The surface this antibody Fv covers on its target, a bacterial heavy metal transporter (possibly one domain of it), takes in a loop, two short helical stretches and the neighboring strands. All structures and effects described here come from computational prediction, not measurement, and may not reflect real binding.

Target sequence: MKKTYKLENLGCANCANLMGEHISKLDGVSNAKVNFMLSKLTVEVEEGKEVPSKEELQNVIKKIENQCVIL

Starting antibody: VH: EVQLVESGGGLVQPGGSLRLSCAASGFSLSDYFIHWVRQAPGKGLEWVASIYHEENVISYADSVKGRFTISADTSKNTAYLQMNSLRAEDTAVYYCARNLLPVDPDSTDQSGPAMAYWGQGTLVTVSS VL: DIQMTQSPSSLSASVGDRVTITCRASQSVSNGLAWYQQKPGKAPKLLIYSASTLQSGVPSRFSGSRSGTDFTLTISSLQPEDFATYYCQQYHYKPQTFGQGTKVEIK

Here is the predicted structure of the unmutated complex.
């Protein structure tokens, strides 16, 4: 299962990379990527797993770039 | 051959409006970010706005937010900059430019924003 | 916003000279930096991206390097067609920003 989100206030290319890395470590997540230019988060989960909640994803993101929000 | 051709510049009074066009050829506009960059007489370069039409990803410089609108018409392979509430400080040559690399939504390579292709520019003069 | 400060603002040089232009970022921009050449009445032309990668079709006498927040454009042997204004651009942070330019003139 794959889900995408738009991000607001994504300001830093390294921050985008870190967000993807940290979200990829969440339980059930097989892959996560943040495209800096598109301001887009893509989350893929293992078969039979649910995508982490928007709140859980937002918590990871704001620790890396406080003003960045999932729309 | 990749080409970008700007048009629509001219003389306008403060508070007025103009619409600039950026006609693209040699590539599909839908595959790339397109940028507007301006240069005031005798001054440096200032990024104004960007669009990736396929996913409707749009951004503006703080100096133009609320006054300028970037858009694209893929059937004409043309990007536009609608400029409203023009001020003297908007006087500049306006260039459109294309990123070096096409947009890849799955890429983690963050190197793409360099502007490899530019038009020749169109002059906007805002004066009483 | 990231400020990009170029030095010098202008320089005079002779054909054959080694020319260096510096661009300093107000904070680290990693390798997210490009160099452009602009001749009077013309659009900018991309020379270098990712701090040190030469754009296709650009002569090998142009090179770029990074030391921390300092970026250098070098022209190893200046040619008559190299008299122009040079701009750096960072694209690591939004919004992308340009340096104020360095004019290279014939001595």
């Amino acid at each position: 299962m794959k889900k995408t989100y738009k991000l607001e206030n994504l300001g830093c290319a390294n921050c985008a990379n870190l967000m993807g890395e940290h979200i990829s470590k969440l339980d059930g997540v097989s892959n996560a990527k943040v495209n800096f230019m598109l301001s887009k988060l893509t989350v893929e989960v293992e078969e039979g797993k649910e995508v982490p909640s928007k709140e859980e994803l937002q918590n990871v993101i704001k620790k890396i770039e406080n003003q960045c929000v999932i729309l | 051959e990749v080409q970008l051709v700007e048009s629509g510049g001219g003389l306008v009074q403060p508070g007025g409006s103009l619409r600039l066009s950026c006609a693209a050829s040699g590539f599909s506009l839908s595959d790339y970010f397109i940028h507007w960059v301006r240069q005031a007489p005798g001054k440096g370069l200032e990024w104004v706005a960007s669009i990736y039409h396929e996913e409707n990803v749009i951004s503006y410089a703080d100096s133009v937010k609320g006054r300028f609108t970037i858009s694209a018409d893929t059937s004409k392979n043309t990007a536009y900059l609608q400029m409203n509430s023009l001020r003297a400080e908007d006087t500049a040559v306006y260039y459109c430019a294309r990123n070096l690399l096409p947009v890849d939504p799955d890429s983690t390579d963050q190197s793409g924003p360099a502007m490899a292709y530019w038009g020749q520019g169109t002059l906007v003069t805002v004066s009483s | 916003d990231i400020q990009m400060t170029q030095s010098p603002s202008s320089l005079s040089a002779s054909v054959g000279d080694r020319v260096t232009i510096t661009c300093r970022a107000s904070q680290s921009v990693s390798n997210g930096l490009a160099w452009y050449q602009q001749k009077p009445g013309k659009a900018p032309k991309l020379l270098i991206y990712s701090a040190s990668t030469l754009q296709s079709g650009v002569p090998s006498r142009f090179s770029g390097s990074r030391s921390g927040t300092d970026f250098t454009l070098t022209i190893s042997s200046l040619q008559p067609e190299d008299f122009a204004t040079y701009y750096c651009q960072q694209y690591h942070y939004k919004p992308q920003t340009f340096g104020q330019g360095t004019k290279v003139e014939i001595k």

HC and LC mark the antibody's heavy and light chains, each numbered sequentially. Every mutant carries one swap and is compared with the template, the best design so far.

Problem. HC Phe33, in CDR-H1, rests against target Met37 and Leu38. Might the Phe33 to Leu mutant be expected to bind more poorly?

Solution. Yes, poorer binding is expected. Leucine keeps Met37 but loses Leu38, which suggests that the phenyl ring is better shaped to span both hydrophobic side chains.

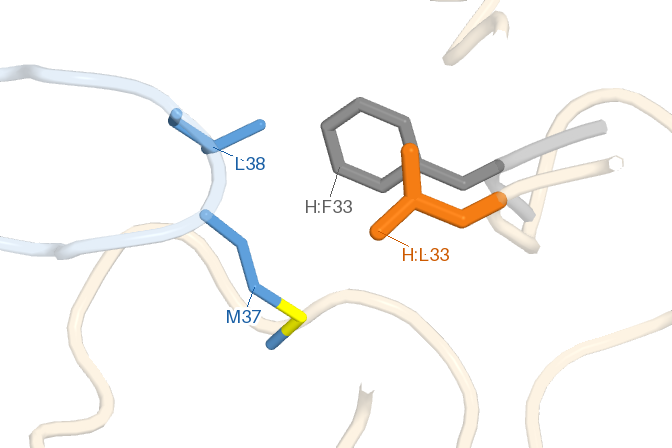
HC Phe33 to Leu beside target Met37 and Leu38, with the old side chain gray, the new one orange and target residues blue. The close-ups each come from a single predicted structure, whose polar contacts are dashed; some don't hold up in repeat predictions, and the text doesn't count them.

Problem. HC Pro113, in CDR-H3, lies against target Met37. How should Pro113 to Gln rank against the template in predicted binding?

Solution. Above it, and this mutant becomes the template. Glutamine still meets Met37, while HC Ser107 gains a backbone hydrogen bond with target Asn35 and HC Gln110 loses its bond to target Asn17. Removing proline's backbone constraint may let the loop settle more comfortably.

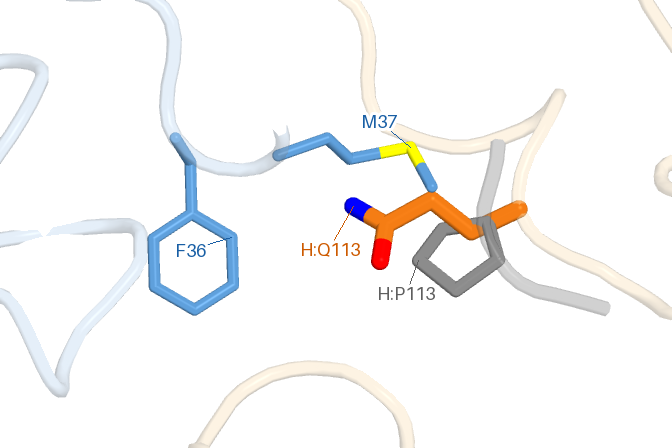
HC Pro113 to Gln, with target Phe36 and Met37.

Problem. LC Lys94, in CDR-L3, leans on target Phe36 and hydrogen-bonds to its backbone and to target Ser39; it also pairs backbone to backbone with target Gly11. What is the predicted verdict on Lys94 to Tyr?

Solution. Very unfavorable: much weaker binding is expected. Tyrosine contacts only Gly11. A rigid ring probably cannot reach the oxygens that lysine's flexible, positively charged side chain finds.

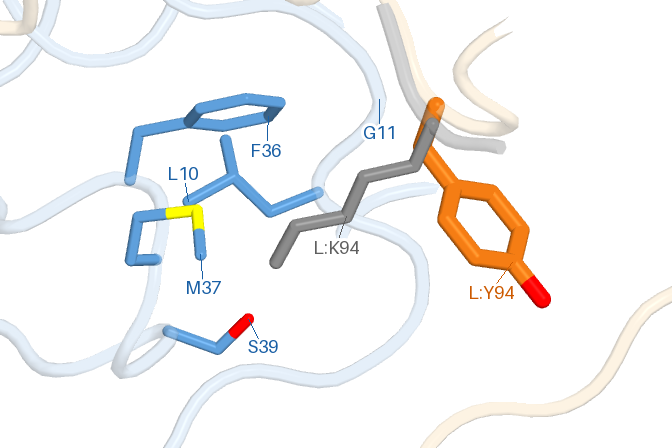
LC Lys94 to Tyr, with target Leu10, Gly11, Phe36, Met37 and Ser39.

Problem. LC Ser30, in CDR-L1, has no lasting contact with the target. Do the predictions argue for avoiding Ser30 to Tyr?

Solution. No, modelled binding improves, and the swap joins the template. Tyrosine lies against target Asn14 and hydrogen-bonds to it, and HC Glu55 gains a backbone hydrogen bond with target Lys6. The larger side chain likely bridges a gap that serine leaves open.

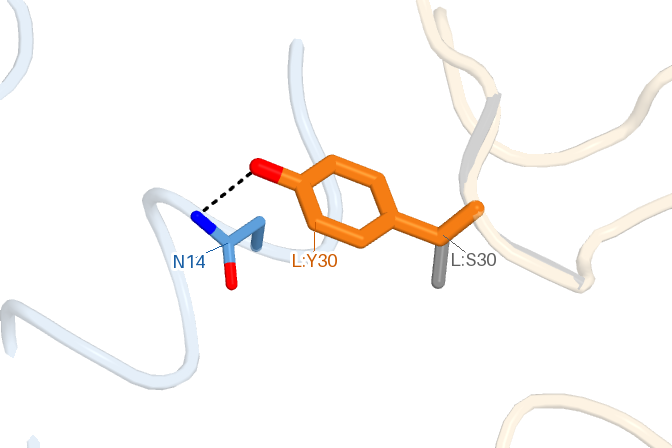
LC Ser30 to Tyr, with target Asn14.

Problem. LC Lys94 links target Gly11, Phe36 and Ser39. Does Lys94 to Arg leave predicted binding unchanged?

Solution. Yes, essentially, and lysine stays. Arginine preserves those links and adds hydrogen bonds to the backbone of target Leu10 and Met37. Either long, positive side chain seems to serve, and the extra bonds bring no evident gain.

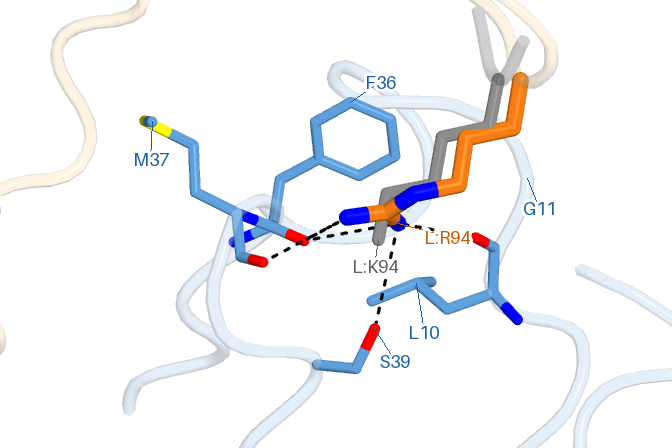
LC Lys94 to Arg, with target Leu10, Gly11, Phe36, Met37 and Ser39.

Problem. HC Gln113 sits against target Met37. Might Gln113 to Val be expected to weaken binding?

Solution. No, predicted binding is similar, and glutamine stays. Valine also meets Met37. That two such different residues perform alike suggests the earlier gain comes from losing proline.

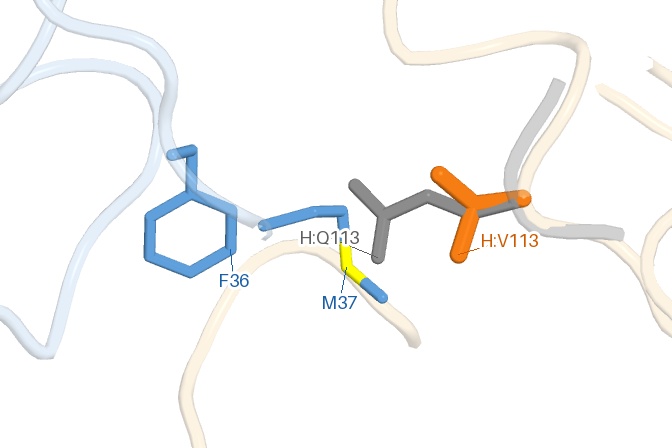
HC Gln113 to Val, with target Phe36 and Met37.

Problem. HC Ser107, in CDR-H3, only grazes target Asn35 in the current template. Where should Ser107 to Arg rank in predicted binding?

Solution. Level with the template, which keeps serine. Arginine makes a backbone hydrogen bond with Asn35 but finds no partner for its charge, so the side chain probably matters little.

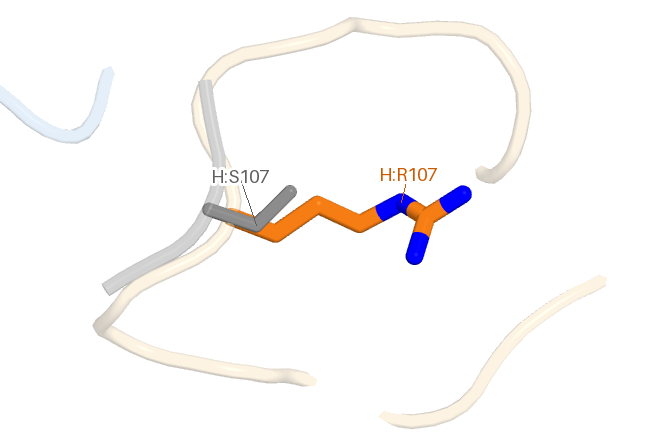
HC Ser107 to Arg, with no target residue near enough to draw.

Problem. LC His92, in CDR-L3, presses against target Ala13 and Asn14 and hydrogen-bonds to the backbone of each. What is the predicted verdict on His92 to Asn?

Solution. Favorable: stronger binding is expected, and the template takes this swap. Asparagine keeps both bonds while shedding the ring's packing. HC Gln110 regains target Asn17, HC Thr108 meets target Lys33, and LC Lys94 bonds to the target Leu10 backbone, although HC Glu55, Val57 and Pro105 lose contacts. A compact polar residue may let the antibody seat better against this helix.

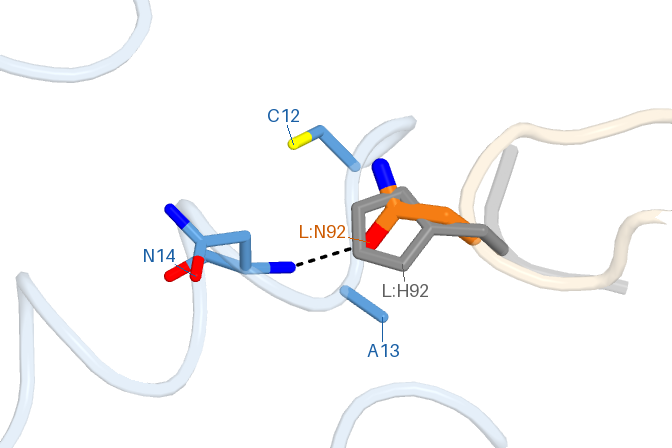
LC His92 to Asn, with target Cys12, Ala13 and Asn14.

Problem. LC Tyr93, in CDR-L3, covers target Cys12. Should Tyr93 to Leu be avoided?

Solution. Yes, predicted binding drops. Leucine still touches Cys12, so the contacts do not explain the loss; a broad ring may simply cover the cysteine better.

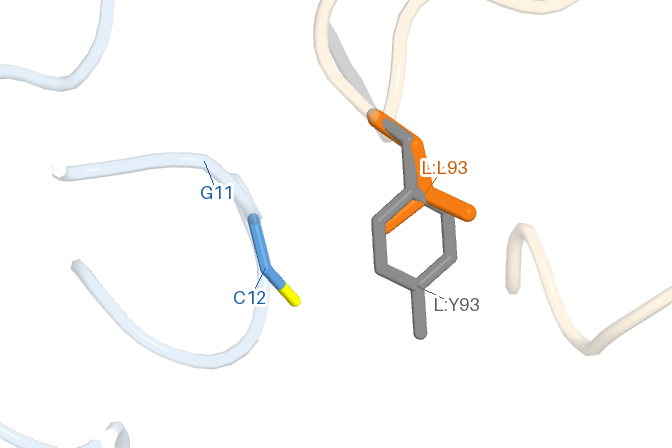
LC Tyr93 to Leu, with target Gly11 and Cys12.

Problem. LC Lys94 now hydrogen-bonds to target Leu10, Gly11, Phe36 and Ser39. Does Lys94 to His leave predicted binding unchanged?

Solution. No, it is expected to fall. Like tyrosine, histidine retains only Gly11, and HC Gln110 also loses target Asn17. Shorter and usually uncharged, histidine appears unable to stand in for lysine or arginine.

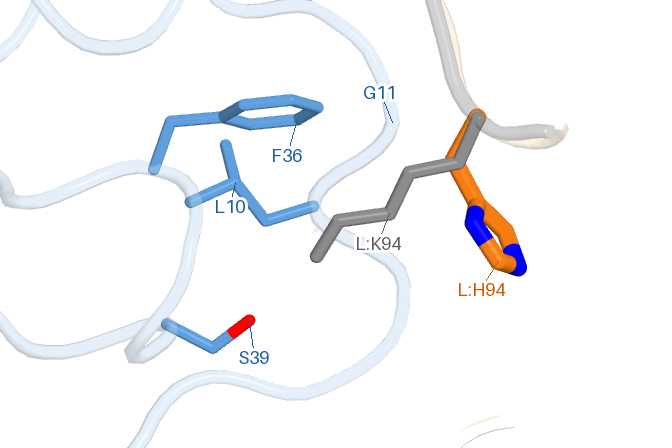
LC Lys94 to His, with target Leu10, Gly11, Phe36 and Ser39.

Problem. HC Phe33 spans target Met37 and Leu38. Might the Phe33 to Trp mutant be expected to bind more poorly?

Solution. Yes, the prediction is poorer. Tryptophan holds Met37 but loses Leu38, and HC Gln113 parts from target Phe36, though HC Pro105 gains a backbone bond with target Asn35. With smaller and larger residues both falling short, fit seems to count for more than hydrophobic bulk.

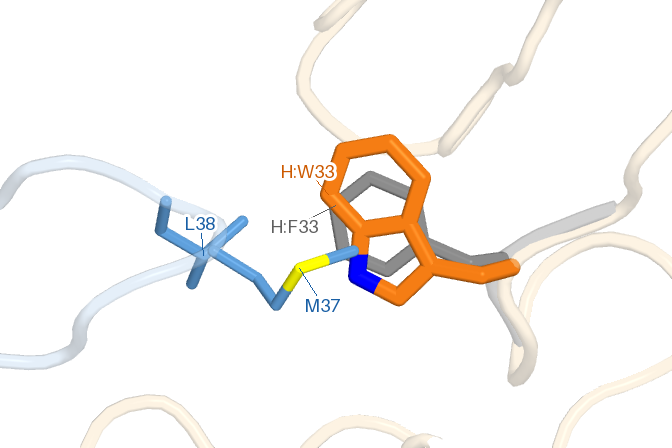
HC Phe33 to Trp, with target Met37 and Leu38.

Problem. LC Tyr91, in CDR-L3, just brushes target Ala13 and Phe36. How should Tyr91 to Trp rank in predicted binding?

Solution. Below the template. Tryptophan's contacts are equally faint, but LC Lys94 loses its bond to the Phe36 backbone, while HC Gln110 bonds to the backbone of target Val34 and Phe36. The bigger ring may act indirectly, by shifting its neighbors.

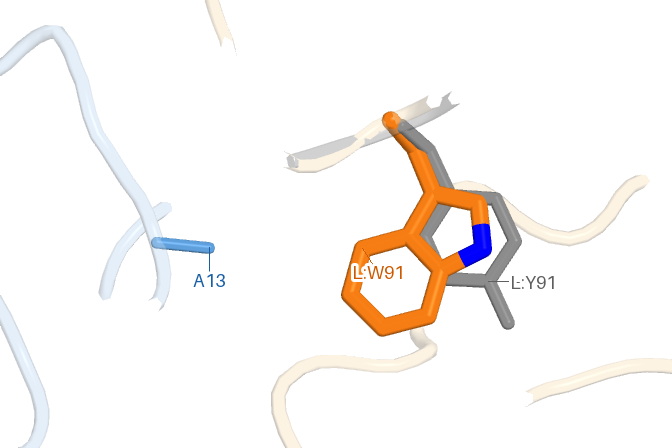
LC Tyr91 to Trp, with target Ala13.

Problem. HC Asp106, in CDR-H3, makes a backbone hydrogen bond with target Lys33. What is the predicted verdict on Asp106 to Gly?

Solution. Indifferent: no real change is expected, and aspartate stays. The bond survives with glycine, so the acidic side chain seems to add little despite the nearby lysine.

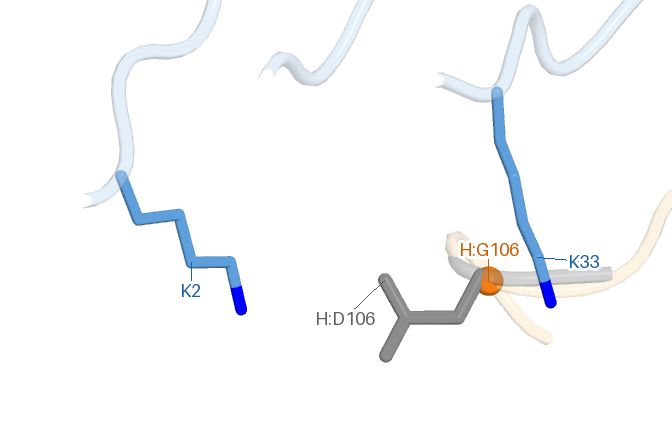
HC Asp106 to Gly, with target Lys2 and Lys33.

Problem. LC Tyr30 lies against target Asn14, without a hydrogen bond in the current template. Should Tyr30 to Phe be avoided?

Solution. Not necessarily; it is predicted to be neutral, and tyrosine stays. Phenylalanine covers Asn14 too, with some reshuffling of CDR-H3 contacts. The ring, rather than the hydroxyl, probably supplies the advantage over serine.

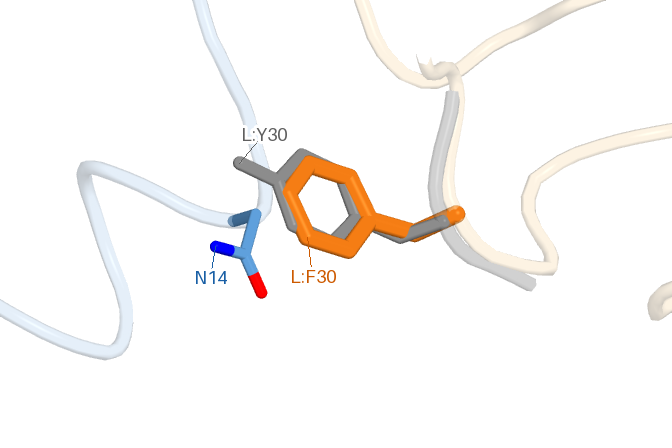
LC Tyr30 to Phe, with target Asn14.

Problem. LC Asn92 hydrogen-bonds to the backbone of target Ala13 and Asn14. Does Asn92 to Trp leave predicted binding unchanged?

Solution. No, modelled binding goes down. Tryptophan presses on both residues but loses the Asn14 bond. Among other shifts, HC Thr108 leaves target Lys33 and HC Gln110 leaves target Asn17, undoing contacts that arrive with asparagine. As with histidine, a ring here may crowd the helix.

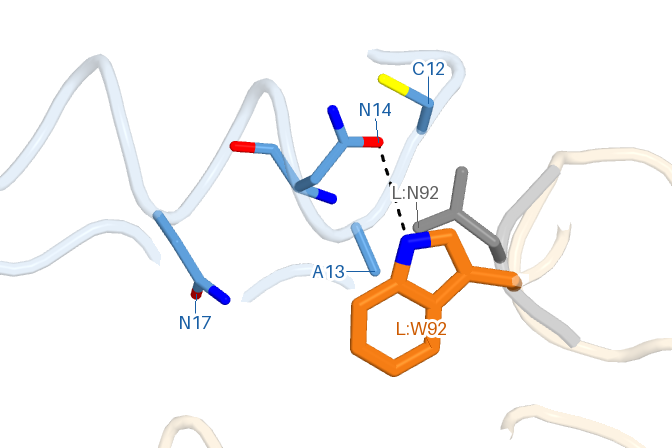
LC Asn92 to Trp, with target Cys12, Ala13, Asn14 and Asn17.

Problem. HC Tyr52, in CDR-H2, rests on target Leu38. Might Tyr52 to Ser be expected to weaken binding?

Solution. No, predicted binding is similar, and tyrosine stays. Serine scarcely reaches Leu38, but HC Val57 now contacts it and HC Ser107 makes a backbone bond with target Asn35. These neighbors may compensate for the missing ring.

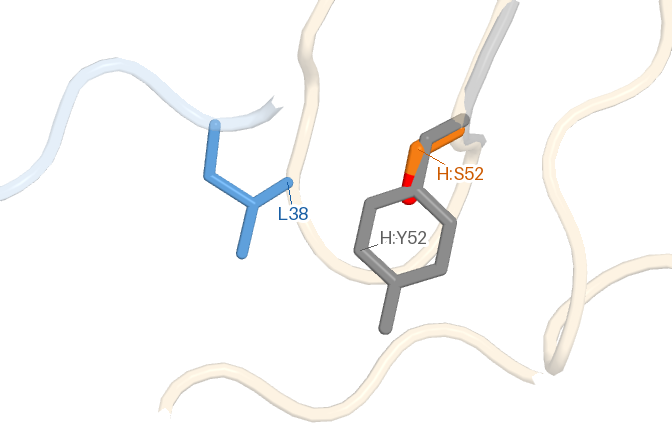
HC Tyr52 to Ser, with target Leu38.

Problem. LC Tyr91 has only glancing contact with target Ala13 and Phe36. Where should Tyr91 to Pro rank in predicted binding?

Solution. Far below the template. Proline grazes only Phe36. Despite a few new contacts elsewhere, LC Asn92 loses its bond to target Asn14, HC Gln110 loses target Asn17, and HC Gln113 loses Phe36. Together with the tryptophan result, this suggests that tyrosine supports the surrounding loops.

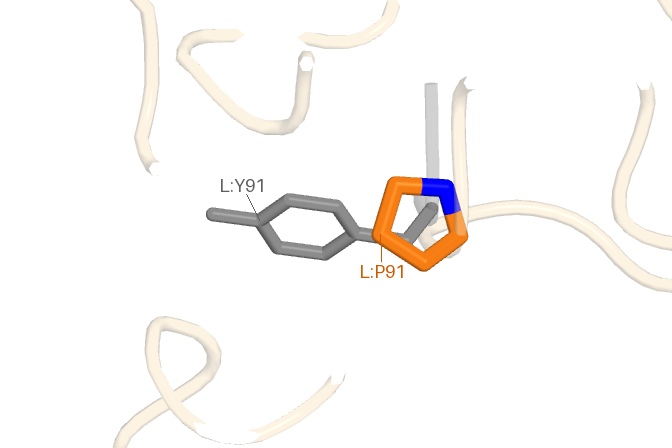
LC Tyr91 to Pro, with no target residue near enough to draw.

Problem. HC Asp104, in CDR-H3, makes a backbone hydrogen bond with target Asn35. What is the predicted verdict on Asp104 to Thr?

Solution. Indifferent: binding is expected to hold steady, and aspartate stays. Threonine keeps the bond, while HC Pro105 trades its contact with target Leu38 for a backbone bond with Asn35. The negative charge appears dispensable.

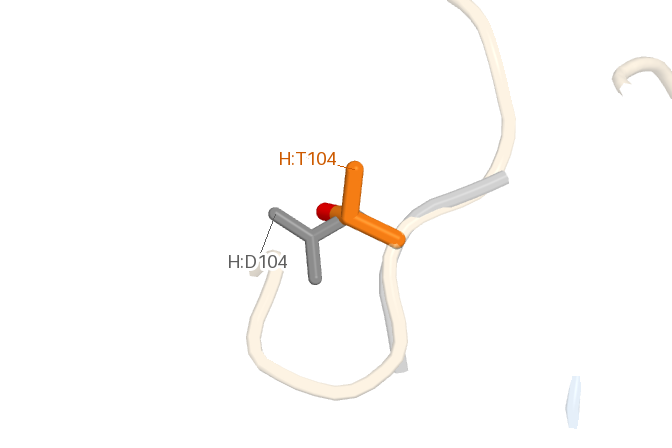
HC Asp104 to Thr, with no target residue near enough to draw.

The best design carries HC Pro113 to Gln, LC Ser30 to Tyr and LC His92 to Asn. It is predicted to bind far better than the starting antibody, and its interface is modelled with confidence.

Final antibody: VH: EVQLVESGGGLVQPGGSLRLSCAASGFSLSDYFIHWVRQAPGKGLEWVASIYHEENVISYADSVKGRFTISADTSKNTAYLQMNSLRAEDTAVYYCARNLLPVDPDSTDQSGQAMAYWGQGTLVTVSS VL: DIQMTQSPSSLSASVGDRVTITCRASQSVYNGLAWYQQKPGKAPKLLIYSASTLQSGVPSRFSGSRSGTDFTLTISSLQPEDFATYYCQQYNYKPQTFGQGTKVEIK

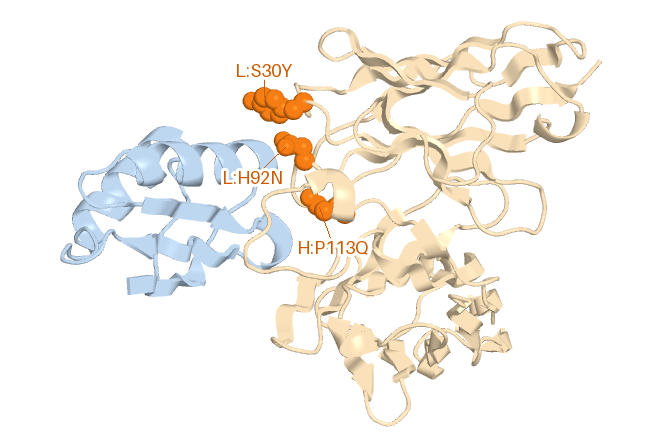
The whole final complex, with the target pale blue, the antibody pale orange and the side chains that differ from the start as orange spheres.

Against this target, the predictions favor a long, positive side chain, lysine or arginine, at LC 94 to reach target Ser39 and nearby backbone oxygens. Along target Cys12 to Asn14, they favor tyrosine at LC 93, compact asparagine at LC 92 and an aromatic ring at LC 30, with LC Tyr91 in apparent support. The hydrophobic target pair Met37 and Leu38 is best served by phenylalanine at HC 33, with glutamine or valine at HC 113 alongside Met37. HC 52, 104, 106 and 107 tolerate the swaps tried, without predicted gain.

The predictions count against rings at LC 94 and LC 92, proline at HC 113 or LC 91, tryptophan at LC 91 or HC 33, and leucine in place of HC Phe33 or LC Tyr93.